Engineer: How can a minibinder cover exposed aromatic and aliphatic side chains while satisfying the polar groups between them? That is the problem at this site on a translation elongation factor-like protein from unclassified Elusimicrobiota.

The target, possibly one domain of the protein, is: MTTKKDKNDANKKAGKPAGDLPRTPIADITPEQQIVGATFLGKVSHYFSHLHVFGVPLEAPLAVGDTIRVKGHTTDLTQKVEHMQVDHLSVQSAAPGETAAVQVADKVRPGDAVYKV

The starting binder is: SNKGKKFVAYRVQEDDGIVYALFILEKDGTENFVAFTRSKKMMKKIVRRNLRKMPDIKLILRNGLTL

The two are predicted to dock like this:
Amino acid sequence: MTTKKDKNDANKKAGKPAGDLPRTPIADITPEQQIVGATFLGKVSHYFSHLHVFGVPLEAPLAVGDTIRVKGHTTDLTQKVEHMQVDHLSVQSAAPGETAAVQVADKVRPGDAVYKV
Amino acid sequence: SNKGKKFVAYRVQEDDGIVYALFILEKDGTENFVAFTRSKKMMKKIVRRNLRKMPDIKLILRNGLTL
């Protein structure tokens, strides 16, 4: 029997219809809304602090050579994707629906927004 | 061909369990991520696969890892 979650936790209804402008002050915008013109890739799901690697379930394509920006309360870094893994394989590209593991130069935190810039 | 590079495999305790990871150590001391897994058996496969692609590279095991 399948579970119908149609009215499950909609209390997290961060209404995200891509609106027009105007831009609100940064303090009122989620990190993914602060990056105009960049493609939202997803949110950091895990960070392995000893490996300097984070995981991101992708909502858009990512490839080695792309430039990403990771933004959160304490995080703002921009770097090129030099190496990434999907499903235990070093890969050159990853599709939406896959979780990419990406090496980063500095600390990130779960929940930080990741953009392709 | 890849003189001066080494594979380095780590066993690390993260908050939610043991993680195994493979990096390439470059001559300048930077370590470039290759892959990670939560399975020691999978790490053996990952290492073997990568050594086949780069047969002249030595493997270093760290943090008490044995494979």
């Amino acid at each position: 029997m399948t579970t119908k979650k149609d009215k499950n936790d909609a209390n997290k209804k961060a209404g995200k219809p891509a609106g027009d402008l105007p831009r609100t002050p940064i303090a009122d915008i989620t990190p993914e809304q602060q990056i105009v013109g960049a493609t939202f890739l997803g949110k950091v799901s895990h960070y392995f602090s000893h490996l300097h690697v984070f995981g991101v379930p992708l909502e858009a394509p990512l490839a080695v050579g792309d430039t990403i920006r990771v933004k959160g309360h304490t995080t703002d870094l921009t770097q090129k994707v030099e190496h990434m893994q999907v499903d235990h394989l070093s890969v050159q590209s990853a599709a939406p629906g896959e979780t990419a593991a990406v090496q980063v130069a500095d600390k990130v935190r779960p929940g930080d927004a990741v953009y392709k810039v | 061909s890849n003189k001066g590079k080494k594979f380095v495999a780590y066993r690390v305790q993260e908050d939610d369990g043991i993680v195994y990871a493979l990096f390439i150590l470059e001559k300048d001391g930077t370590e470039n991520f290759v892959a990670f897994t939560r399975s020691k058996k999978m790490m053996k496969k990952i290492v073997r696969r990568n050594l086949r692609k780069m047969p002249d590279i030595k493997l270093i095991l760290r943090n008490g890892l044995t494979l």

Analyst: All structures and binding effects here are computed, not measured. The binder's third strand makes backbone hydrogen bonds to target Gln85, His88 and Gln103. Its first two strands cover target Phe48, His50 and Leu51, and its helix meets His88.

Engineer: The first candidate combines the binder swaps Val12Ile, Val19Glu, Asn32Arg and Phe33Leu. What happens?

Analyst: It is predicted to bind more weakly, with no reliable placement on the target. Originally, Val12 touches target His50 and Leu51, Val19 meets Phe48, Asn32 meets His83, and Phe33 covers Val53, Gln85, Ala101 and Gln103. This candidate alone cannot apportion the blame.

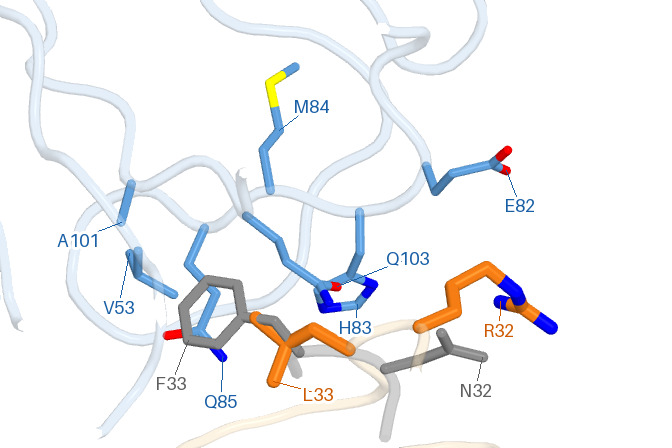
Phe33Leu and Asn32Arg near target Val53, His83 and Gln103, with old side chains gray, new ones orange and target residues blue. Each close-up shows one of several predicted models, with close polar atoms joined by dashes; the text counts only contacts that most of the models share.

Engineer: And Asn32Arg alone?

Analyst: Predicted binding is weaker, again without a dependable pose. A long, charged arginine may fit poorly where asparagine rests against target His83.

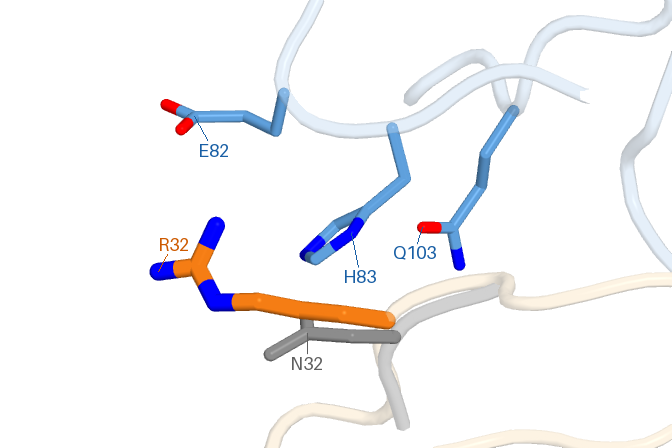
Asn32Arg near target Glu82, His83 and Gln103.

Engineer: What about Val12Ser, Glu31Arg, Phe33Ile and Thr37Val?

Analyst: This candidate is also predicted to bind more weakly, and its position is uncertain. It trims nonpolar contacts at 12 and 33, reverses the charge at 31, whose backbone bonds to target Gln103, and alters a residue grazing His88. Any of these could matter.

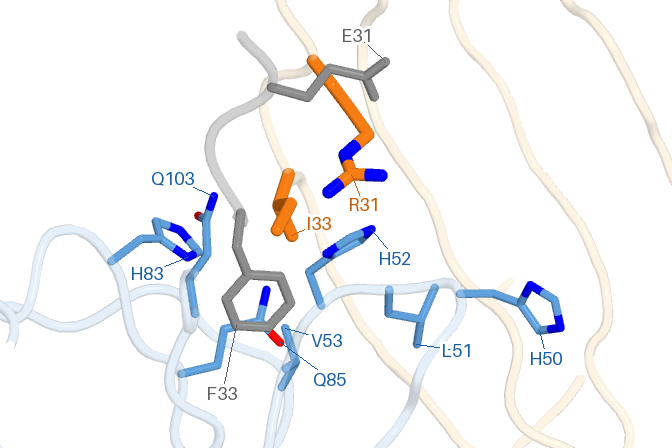
Phe33Ile and Glu31Arg near target Val53, Gln85 and Gln103.

Engineer: Next come Asp16Ser, Phe23Ile, Phe36Trp and Ile46Met.

Analyst: The prediction is weaker binding and no settled arrangement. Asp16 and Ile46 only brush the target, whereas Phe23 covers its Leu51 and Phe36 meets its Phe48, Gln85 and Ala101. Tryptophan might crowd that space, but no swap is isolated.

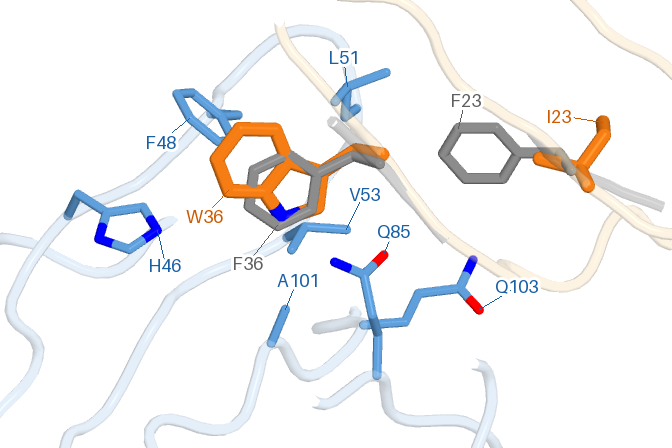
Phe36Trp and Phe23Ile near target Phe48, Leu51 and Gln85.

Engineer: How does Asn32Ser fare?

Analyst: It is predicted to bind more tightly and becomes the running best. Serine keeps the contact with target His83 and adds a hydrogen bond to it. Given the arginine result, this spot seems to suit a short polar group.

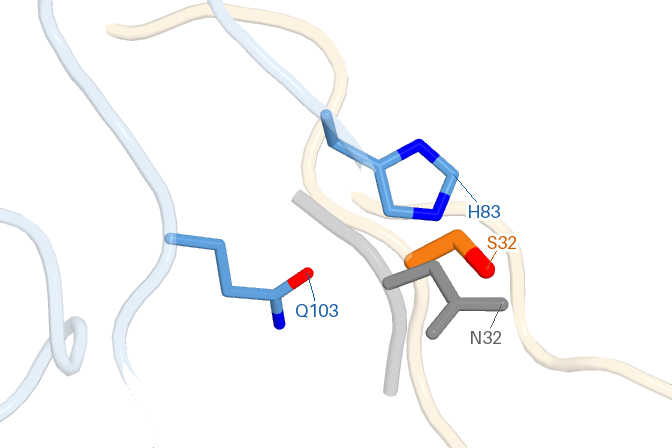
Asn32Ser beside target His83 and Gln103.

Engineer: On that background, what does Lys27Glu do?

Analyst: Predicted binding is about the same, so it is not kept. Neither side chain at this loop position holds a target contact. Binder Arg49 picks up a hydrogen bond to the backbone of target His88, without evident benefit.

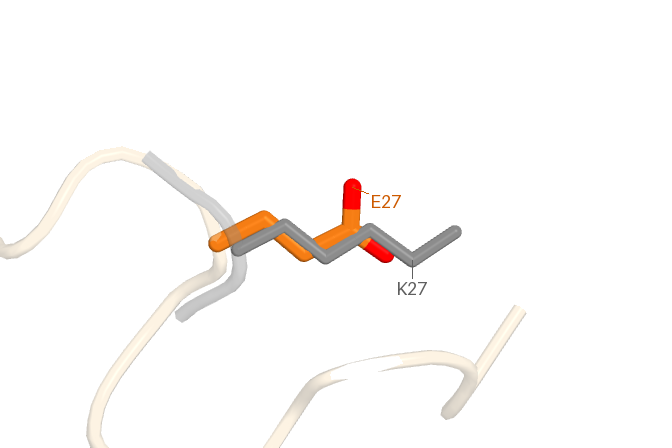
Lys27Glu, with no target residue close enough to draw.

Engineer: And Phe23Gln, in the second strand?

Analyst: That candidate is predicted to bind much more weakly, and no trustworthy pose emerges. The ring lies against target Leu51, and a polar amide is probably a poor replacement for that hydrophobic cover.

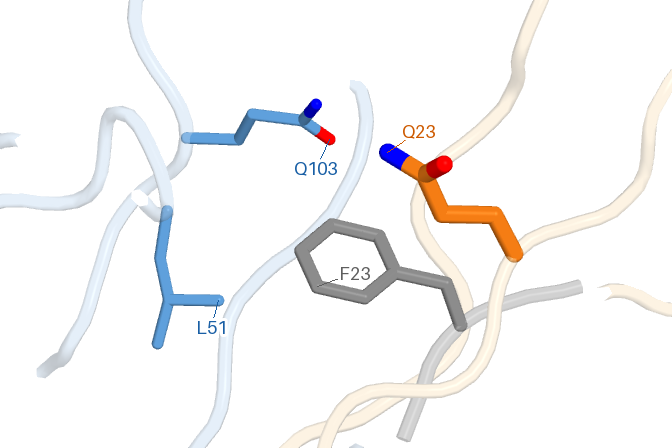
Phe23Gln near target Leu51 and Gln103.

Engineer: What about Arg38Tyr, in the loop after the third strand?

Analyst: Tighter binding is predicted, making this the running best. Arginine only skims target His46 and Phe48, while tyrosine settles against Phe48. The aromatic contact apparently outweighs the loss of a backbone hydrogen bond between binder Phe36 and target His88.

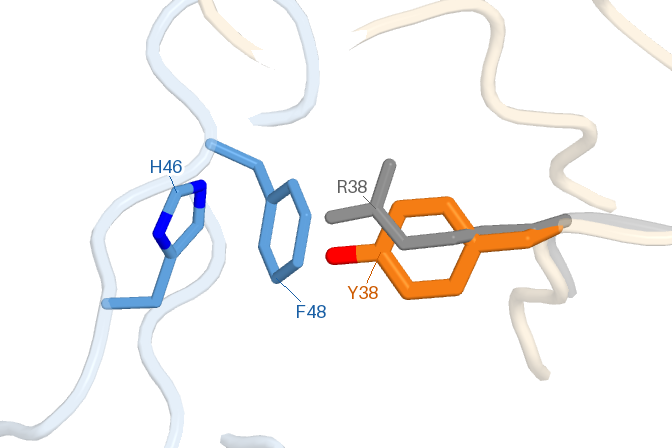
Arg38Tyr beside target His46 and Phe48.

Engineer: Suppose Tyr10Lys and Val12Thr go in together.

Analyst: The pair is predicted to bind more tightly, and both carry forward. Position 10 has no lasting target contact either way, and threonine, branched like valine, still meets target His50 and Leu51. Binder Glu14 loses a hydrogen bond to the Leu51 backbone, and Phe36 loses contact with Leu51, so the contacts do not explain the gain.

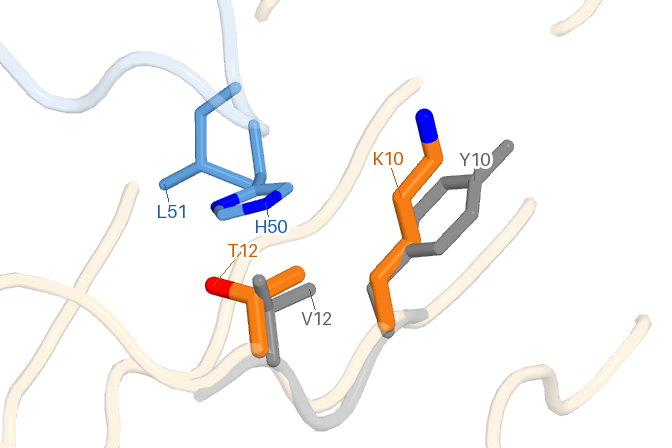
Val12Thr and Tyr10Lys, with target His50 and Leu51.

Engineer: Does Arg48Lys, in the binder's helix, matter?

Analyst: It leaves predicted binding essentially unchanged and is set aside. Both side chains are positive, and neither steadily engages the target.

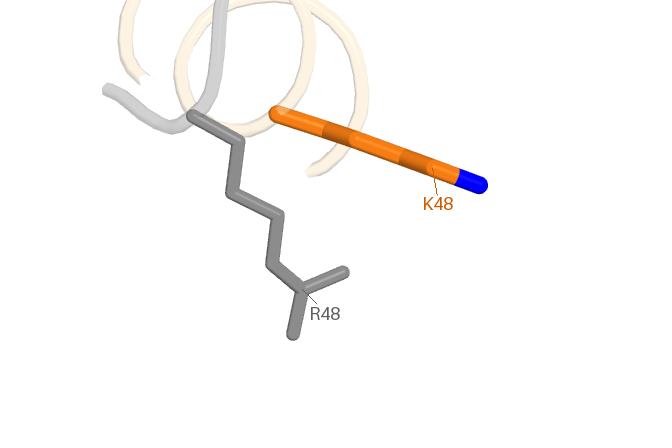
Arg48Lys, with no target residue within drawing range.

Engineer: What follows from Tyr38Val?

Analyst: The binder is predicted to bind far more weakly, so tyrosine stays. The contact with target Phe48 disappears, presumably because valine is too short. That supports the value of a ring here.

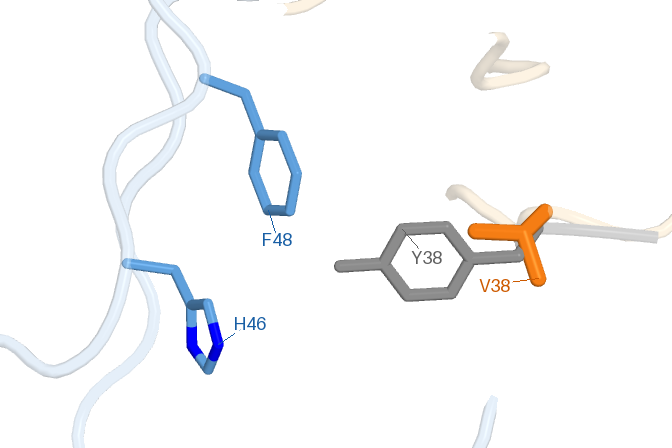
Tyr38Val near target His46 and Phe48.

Engineer: And Asp56Glu?

Analyst: There is little change in predicted binding, and the running best stands. This loop residue keeps its charge and still has no stable target contact.

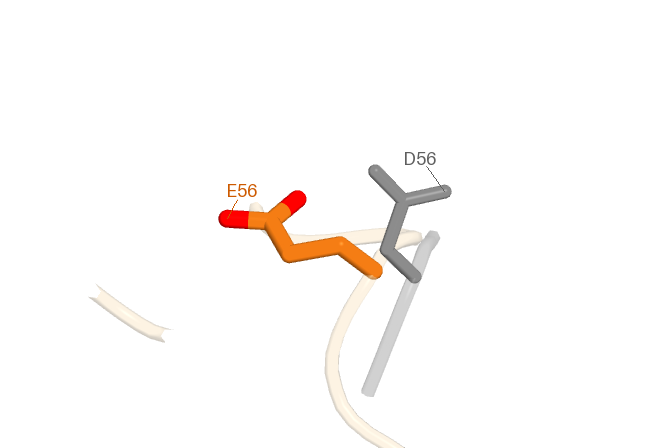
Asp56Glu, with no target residue near enough to show.

Engineer: How about Asp16Asn with Val19Met?

Analyst: Much weaker binding is predicted, with no clear pose. In the running best, Asp16 grazes target His46 and Phe48, and Val19 nestles against Phe48 and Leu51. The longer methionine may not fit, though the lost charge could also be responsible.

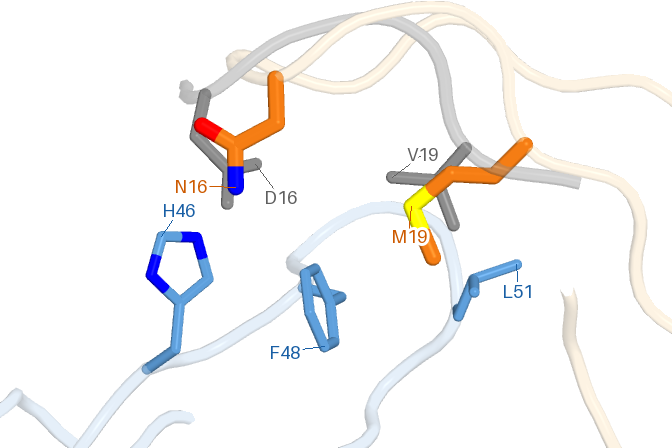
Val19Met and Asp16Asn near target His46, Phe48 and Leu51.

Engineer: What does Asp16Phe do alone?

Analyst: It is predicted to bind much more weakly. Yet the ring reaches target Pro17, His46 and Phe48, and binder Phe36 gains contact with Leu51 while Val19 loses it. The contacts offer no clear explanation. Perhaps the loop depends on aspartate, since every candidate replacing it fares worse.

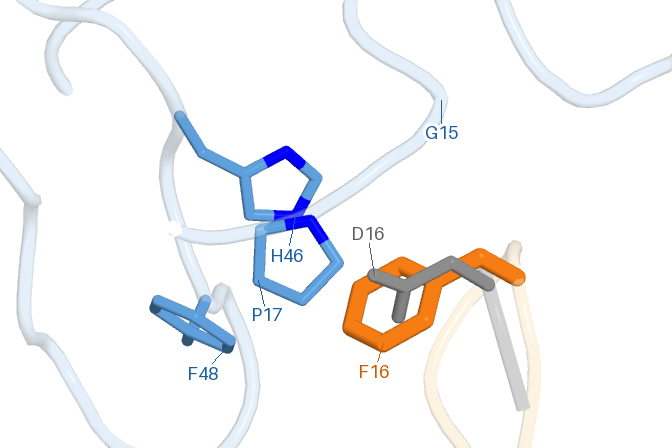
Asp16Phe near target Pro17, His46 and Phe48, with the old binder laid onto the new pose.

Engineer: And Ala21Phe with Val34Ser?

Analyst: Predicted binding is far weaker, and the binder has no convincing placement. Ala21 already touches target Leu51, so a ring may crowd it. Val34 only brushes target Gln85, Leu89 and Ser90, but serine could destabilize the binder's strand. The two effects cannot be separated.

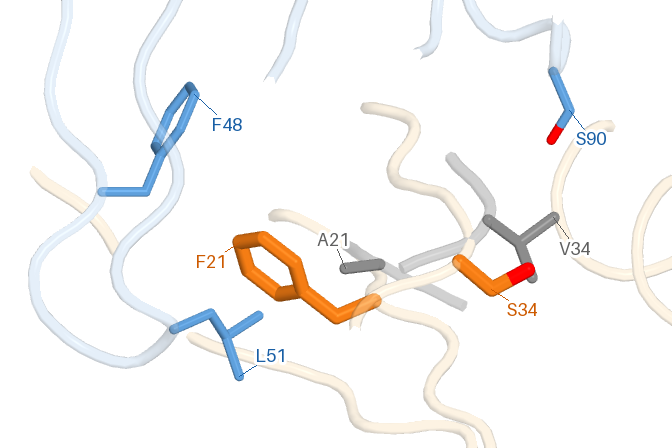
Ala21Phe and Val34Ser near target Phe48, Leu51 and Ser90.

Engineer: What about Glu14Gln, Phe36Leu, Arg52Lys and Asp56Glu?

Analyst: This candidate is predicted to bind more tightly and becomes the running best. Leu36 still meets target Phe48, trades side-chain contact with Gln85 and Ala101 for Val53, and makes backbone hydrogen bonds to Gln85 and His88. Gln14 retains contact with target Phe48 and a hydrogen bond to the Ser49 backbone, but lets go of His50. Binder Gln13 loses its backbone bond to His50, and Val19 its contact with Leu51.

Positions 52 and 56 make no steady target contact, and Asp56Glu is neutral alone. Leucine may fit better, but the credit belongs to the combination.

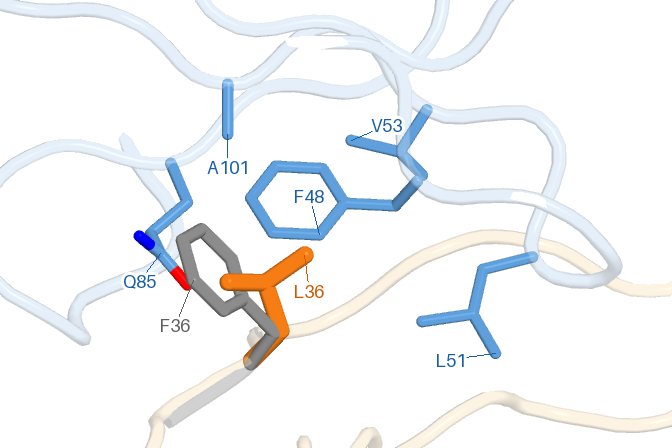
Phe36Leu among target Phe48, Leu51, Val53, Gln85 and Ala101.

Engineer: Which design is best overall?

Analyst: That last candidate, which carries Tyr10Lys, Val12Thr, Glu14Gln, Asn32Ser, Phe36Leu, Arg38Tyr, Arg52Lys and Asp56Glu. It is predicted to bind much more tightly than the start, with a confidently modelled interface.

Its sequence is: SNKGKKFVAKRTQQDDGIVYALFILEKDGTESFVALTYSKKMMKKIVRRNLKKMPEIKLILRNGLTL

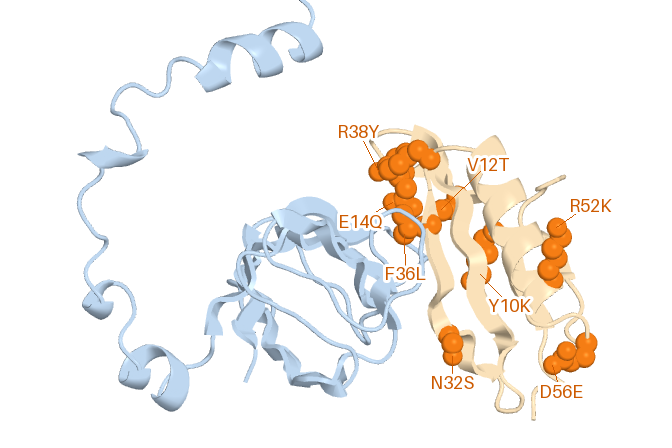
The final complex, with the target pale blue, the binder pale orange and side chains that differ from the start as orange spheres.

Engineer: So what does this target want from a binder?

Analyst: The predictions favor a strand whose backbone bonds to target Gln103, Gln85 and His88, with binder Phe33 spread over Val53 and Ala101, and helix residues Met42 and Arg49 meeting His88. Target Phe48 suits an aromatic ring at binder position 38, alongside Val19, Leu36 and Gln14. Target Leu51 suits hydrophobic Phe23 with compact Ala21 and Thr12, and His83 suits a small hydrogen-bonding residue at 32.

They disfavor arginine at 32, glutamine at 23, valine at 38 and phenylalanine at 16. Larger side chains at 19, 21 or 36 and smaller ones at 33 are suspect, though seen only in combinations. The single swaps away from the interface, at 27, 48 and 56, make little predicted difference.